Mutations in a minibinder for an AraC-type arabinose-binding domain

The starting design was a helical minibinder of 74 residues, modelled against an AraC-type arabinose-binding/dimerisation domain-containing protein. Every structure and every verdict on binding here came from computation, not experiment.

Target sequence: MALIIKKESALAIDKKGVAMRIYNNKDQYSGASVVYQETQKGHFEEFYHSKSHFIYYIIEGNGIWYIDEQAYDVSGGDLIIIPPNSKFYYKGALKQICIVSPSWEPESEHHVRDIDWS

Starting design: MTTEEFIAITRELVKDDPVGLKKLEEFVKAYEEGDKEKLIDAFNELMFAIQDLVPKIFSSGKEVEEFKEYLKNQ

Predicted starting complex, target first:
């Protein structure tokens, strides 16, 4: 059966510099979690997920992704696919869709360090 | 819903969820210390961590936002 999730019903979270609208959880759909994200400066945390790929489609803006200690410039229209166990964080003013596949779960997300922007 | 009611409901839901329980205890600590900035941050961290359980506590994203405003205004 089709699942239609209105933006007003999404869970709105501000975390580590990123404003998120989390549309679904794994109980609703286990194949992927889909999150709209906006940030002015980036994600203030380096982390990895031990189970899922993180996929970012950049709607607009410019940023630098730091993935496994390597820097990648991105801009609107770009797609980023990060495999499990790759550590990453990013900087920039961005609007993006984040897709986590299979669907996000808390026990597989691992904090590495906070990012100091000063 | 009051903050104490929220805590009681959430505690029952996360009793067998170590990540959720840890985030709840951080929220409770912020509440007991009276630090509103930490309280909002801890709320966001908790809601993020227990995404699967949020529909059992709040009937909509609007209710989550209303409760967040309640927390800010205590």

The binder's third helix lay against the target's strands. Its Met47 touched target Leu11, Asn44 hydrogen-bonded to the backbone of target Asp14, Glu45 formed a salt bridge with target Lys15, and Phe48 rested among target Lys15, Met20, Ile22 and Trp104. From the fourth helix, Gln51 and Asp52 reached the target loop spanning Asn25 to Asp27. From the fifth, Val64 met target Leu11 and Lys68 hydrogen-bonded to the backbone of target Ala12.

Each step made one binder mutation in the working design, the best so far, and was judged against it. Only improvements were carried forward.

1. Met47Phe replaced a flexible third-helix side chain that rested against target Leu11. The predicted effect was strongly negative, and the complex could no longer be modelled with confidence. With no reliable contacts to examine, one can only suspect that a rigid ring did not fit where methionine could bend.

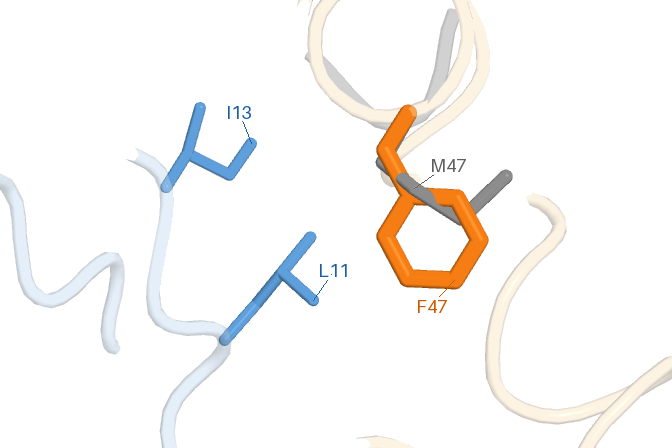
Met47Phe beside target Leu11 and Ile13, with the old side chain gray, the new one orange and the target's residues blue. Each close-up shows one of several predicted models, with close polar atoms joined by dashes; the description keeps to bonds found in a majority of the models.

2. Gly61Gln added a side chain in the fifth helix, where glycine had only grazed target Glu8, Ser9 and Ala10. The predicted effect was positive, and Gln61 entered the working design. It lay against target Ser9, Ala10 and Leu11, probably filling unused space, and glutamine also suits a helix better than glycine does. The gain came despite losses elsewhere, including Met47's packing with target Leu11 and a backbone hydrogen bond between Gln51 and target Asn25.

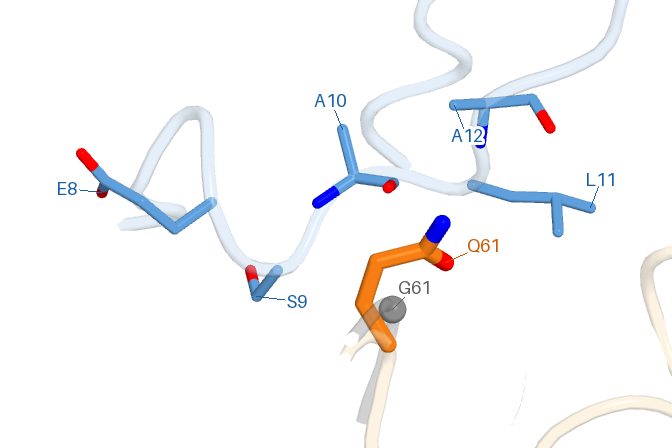
Gly61Gln with the target stretch from Glu8 to Ala12.

3. Phe48Lys put a positive charge in place of the ring that contacted target Ile13, Lys15, Met20, Ile22 and Trp104. Its predicted effect was strongly negative. The lysine formed a salt bridge with target Glu109, but lost Met20 and Ile22 and sat near the like charge of Lys15. The new ion pair apparently could not repay both the repulsion and the lost nonpolar contact.

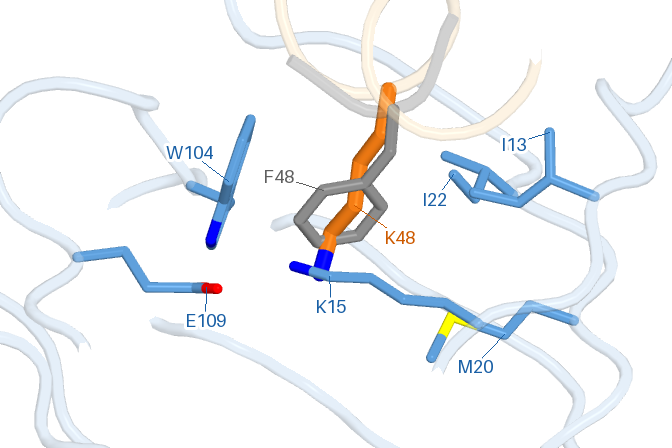
Phe48Lys among target Ile13, Lys15, Met20, Ile22, Trp104 and Glu109.

4. Gln61Phe exchanged the amide lying along target Ser9, Ala10 and Leu11 for an aromatic ring. This had a strongly negative predicted effect. Phenylalanine kept Ala10 and Leu11 but lost Ser9, while binder Val64 regained contact with Leu11. Such modest changes hardly explained so large a drop, though a bulky, nonpolar ring may have suited this partly polar edge poorly.

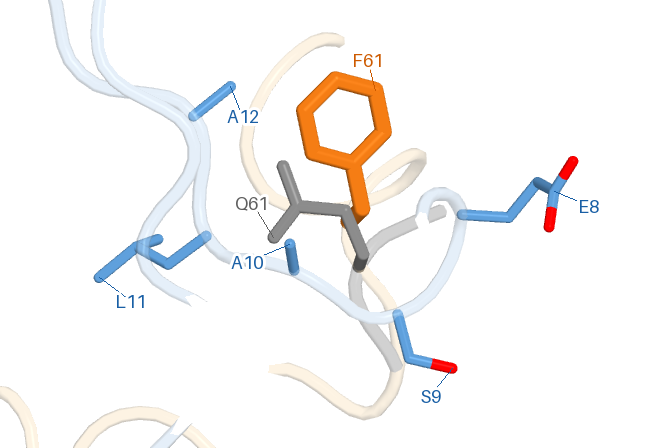
Gln61Phe beside target Ser9, Ala10 and Leu11.

5. Val54Leu lengthened a fourth-helix side chain that touched target Leu11. The predicted effect was negative. Leucine still met Leu11, but binder Gln51 lost its contact with target Ile22, suggesting that the extra bulk shifted the helix without reaching any new partner.

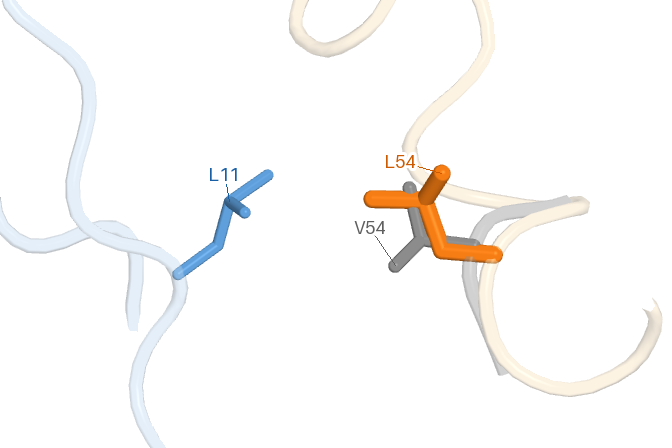
Val54Leu next to target Leu11.

6. Gln51Leu removed the polar tip of a fourth-helix residue that leaned on target Ile22 and Trp104. The effect on predicted binding was negative. Leucine kept those partners and added target Asn25, and binder Val64 met target Leu11, but Phe48 lost target Met20. The branched side chain may have disturbed the seating of the neighbouring ring.

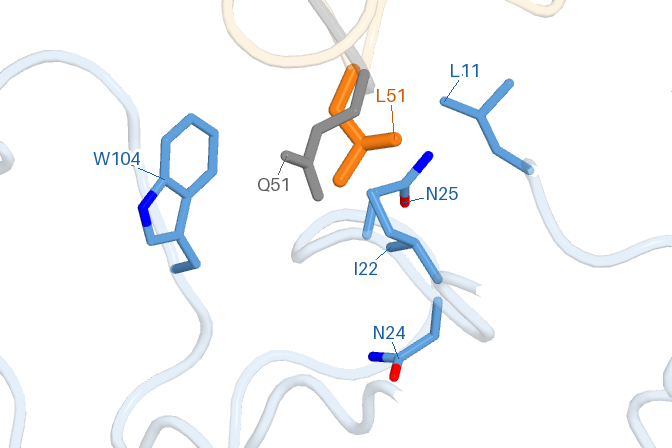
Gln51Leu with target Ile22, Asn25 and Trp104.

7. Gln61Glu placed a charge on the side chain bordering target Ser9, Ala10 and Leu11, leaving its shape almost unaltered. The predicted effect was neutral, so glutamine stayed. Glutamate preserved the contacts and added a hydrogen bond to the backbone of target Ala12. That bond may merely have offset the cost of taking a carboxylate partly out of water.

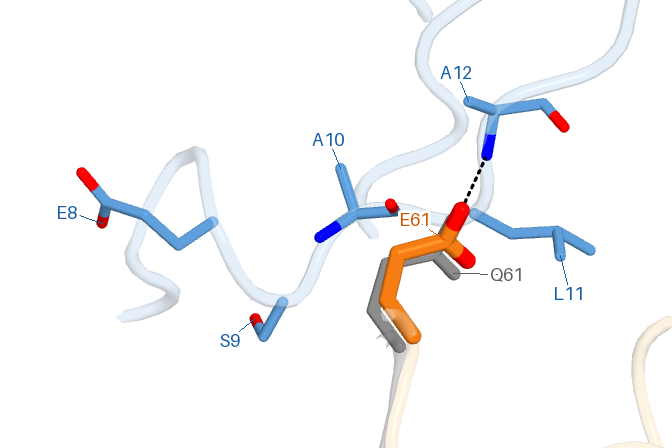
Gln61Glu alongside target Ser9, Ala10, Leu11 and Ala12.

8. Met47Tyr introduced a phenol ring where methionine now only brushed target Leu11 and Ile13. A strongly negative predicted effect followed, with no dependable placement of the binder. As with phenylalanine, a lack of room was the plausible cause: light contact at a position need not mean that a ring will fit there.

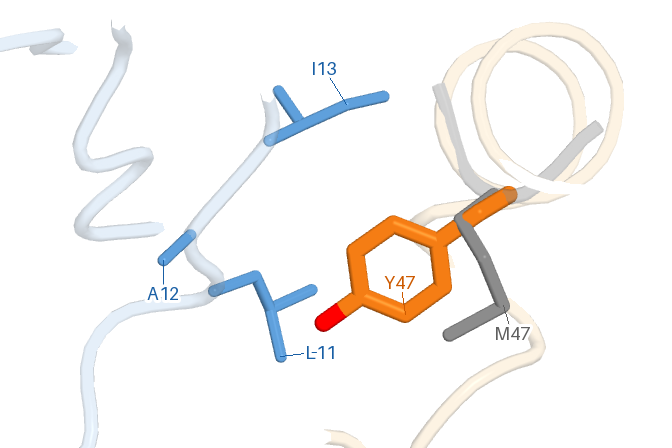
Met47Tyr near target Leu11, Ala12 and Ile13.

9. Gln51Asn shortened by one methylene the side chain that reached target Ile22 and Trp104. The predicted effect was negative. Asparagine lost Ile22 and made only glancing contact with target Leu11, Asn24, Asn25 and Trp104. Taken with the leucine result, this suggested that the site favored glutamine's longer, slender chain over a shorter one, whether polar or nonpolar.

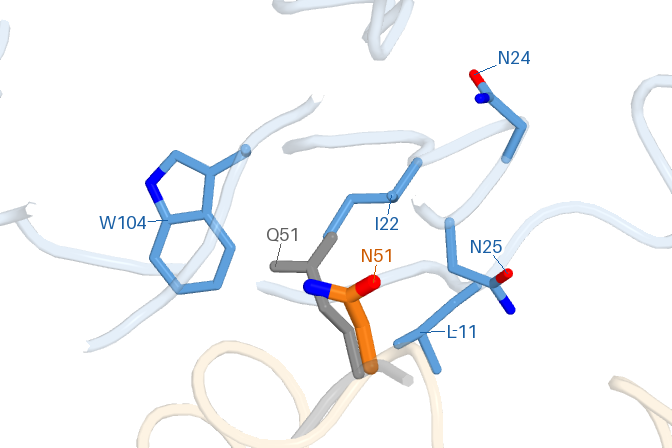
Gln51Asn amid target Leu11, Ile22, Asn24, Asn25 and Trp104.

10. Asn44Gln extended a third-helix amide that touched target Ile13 and Asp14 and hydrogen-bonded to the Asp14 backbone. In the prediction the effect was neutral, and asparagine remained. Glutamine kept the bond, although both it and Phe48 lost contact with target Ile13. The backbone bond therefore seemed more important than that packing.

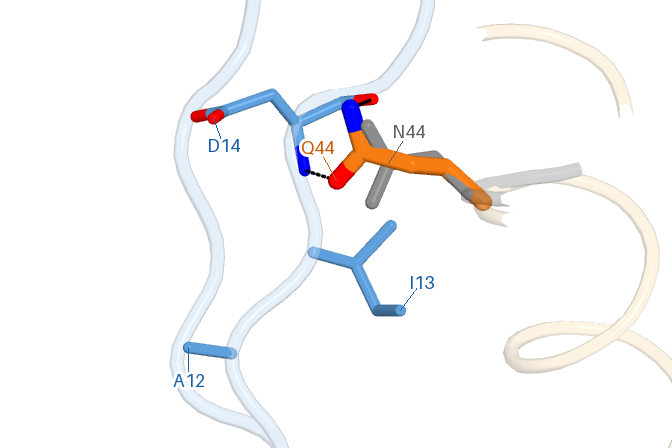
Asn44Gln opposite target Ala12, Ile13 and Asp14.

11. Phe48Tyr added a hydroxyl to the ring seated among target Ile13, Lys15, Met20, Ile22 and Trp104. The predicted effect was positive, and Tyr48 joined Gln61 in the working design. Tyrosine retained these contacts apart from Ile22, and it hydrogen-bonded to target Glu109. It probably gained by reaching the same carboxylate as lysine had, while preserving the aromatic surface and bringing no positive charge near Lys15.

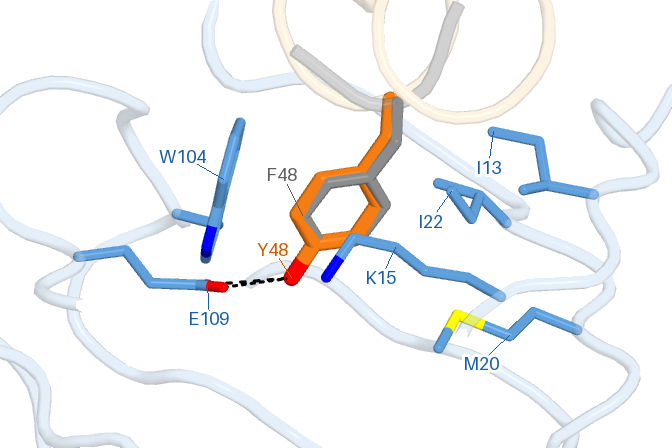
Phe48Tyr surrounded by target Ile13, Lys15, Met20, Ile22, Trp104 and Glu109.

12. Asn44Lys substituted a long, charged side chain for the amide that met target Ile13 and bonded to the Asp14 backbone. Here the predicted effect was strongly negative. Lysine only skimmed those residues, forming neither the hydrogen bond nor a salt bridge with Asp14, and Tyr48 lost target Met20. Loss of the backbone anchor was the likely cause, and having an acid nearby did not make up for it.

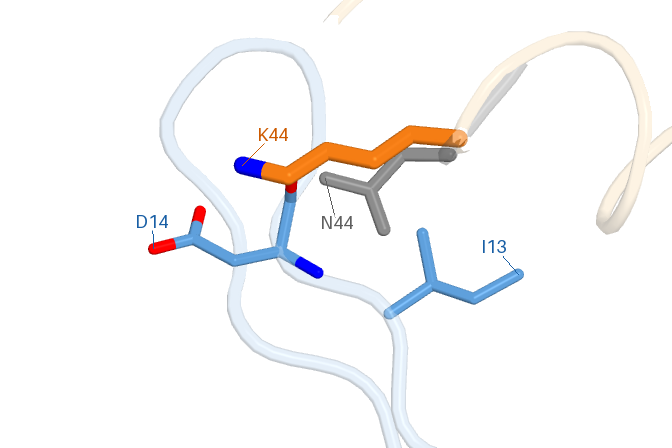
Asn44Lys facing target Ile13 and Asp14.

13. Tyr48Asp put a short acid in place of the ring that touched target Ile13, Lys15, Met20 and Trp104 and bonded to Glu109. The predicted effect proved negative. Aspartate formed a salt bridge with Lys15 but reached neither Met20 nor Glu109, and binder Gln51 traded target Ile22 for Asn25. Once again, an ion pair appeared to be a poor substitute for a ring.

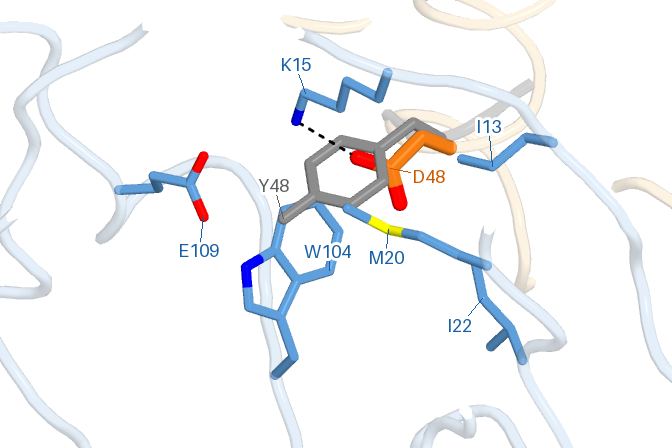
Tyr48Asp with target Ile13, Lys15, Met20, Trp104 and Glu109.

14. Tyr48Asn replaced the same ring, and its bond to target Glu109, with a small neutral amide. The mutation had a negative predicted effect. Asparagine touched target Ile13, Lys15 and Trp104 but fell short of Met20 and Glu109. Binder Met47 regained target Leu11, while Gln51 lost Ile22. Since the neutral residue suffered as the acid had, the missing bulk and reach probably mattered more than charge.

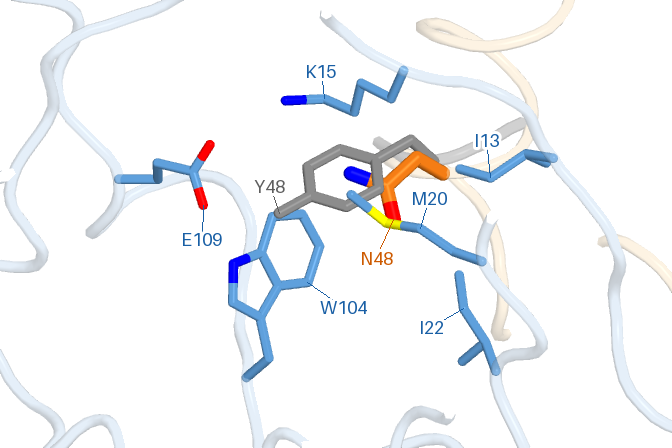
Tyr48Asn among target Ile13, Lys15, Met20, Trp104 and Glu109.

15. Asn44His set an imidazole where the amide contacted target Ile13 and bonded to the Asp14 backbone. The predicted effect was neutral, and the working design was unchanged. Histidine reproduced asparagine's interactions, although Tyr48 lost target Ile13. The position evidently tolerated a different shape provided that the backbone bond survived.

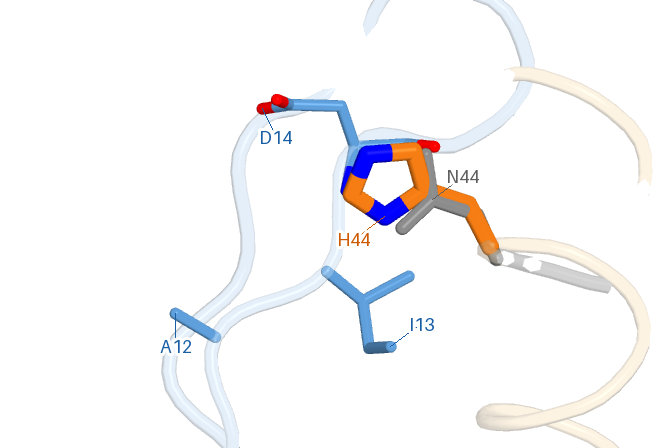
Asn44His beside target Ala12, Ile13 and Asp14.

16. Asn44Gln was tried again, now with Tyr48 present, on the residue touching target Ile13 and bonded to the Asp14 backbone. Its predicted effect was once more neutral, and it was not kept. Glutamine gave up Ile13 and held the hydrogen bond, which supported the earlier reading.

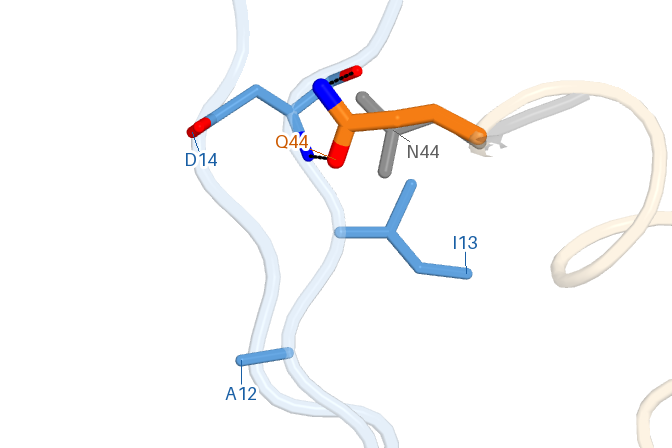
Asn44Gln with target Ala12, Ile13 and Asp14.

17. Asp52Thr removed a fourth-helix carboxylate that touched target Asn25 and lay near the like charge of target Asp27. The predicted effect was positive, and Thr52 was adopted. Threonine nestled against target Asn25, Lys26 and Asp27. Relief of the repulsion probably let this small neutral residue settle along the loop.

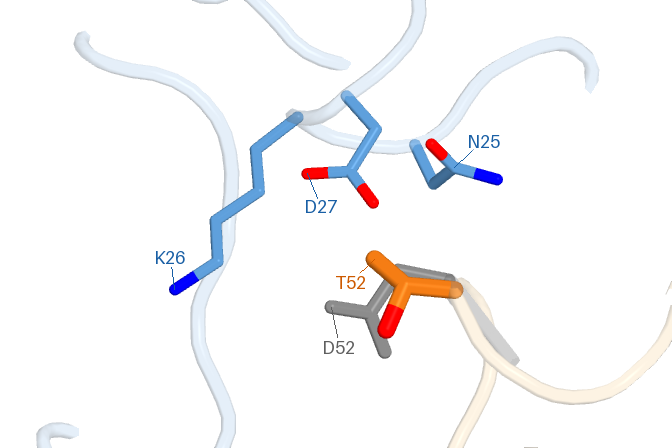
Asp52Thr against target Asn25, Lys26 and Asp27.

The best design overall carried Phe48Tyr+Asp52Thr+Gly61Gln. Its predicted binding was far better than that of the starting design, and its interface was modelled with confidence.

Final design: MTTEEFIAITRELVKDDPVGLKKLEEFVKAYEEGDKEKLIDAFNELMYAIQTLVPKIFSSQKEVEEFKEYLKNQ

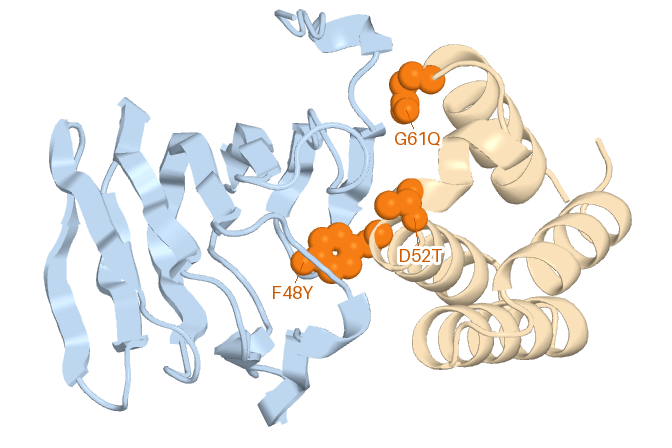
The whole final complex, with the target pale blue, the binder pale orange and the side chains that differ from the start as orange spheres.

In the final model, Tyr48 lay against target Lys15 and Ile22 and hydrogen-bonded to both Trp104 and Glu109. Binder Glu45 still paired with target Lys15, Lys68 bonded to the Ala12 backbone, and Val19 touched Pro106 and Glu107, though none of these three binder positions was tested by mutation.

For this target, the predictions favored an aromatic ring at binder position 48, preferably tyrosine, able to cover the surface around target Trp104 and reach Glu109. Position 44 needed a side chain that bonded to the target's Asp14 backbone, as asparagine, glutamine and histidine all did. Glutamine was preferred at 51, against target Ile22 and Trp104, and neutral threonine at 52, beside Asp27. Around target Leu11, the preferred residues were methionine at 47, valine at 54 and a slender polar side chain, glutamine or glutamate, at 61. The predictions argued against rings at 47 or 61, lysine at 44 or 48, small polar residues at 48, leucine at 51 or 54, asparagine at 51, and aspartate at 52 facing the target's own acid.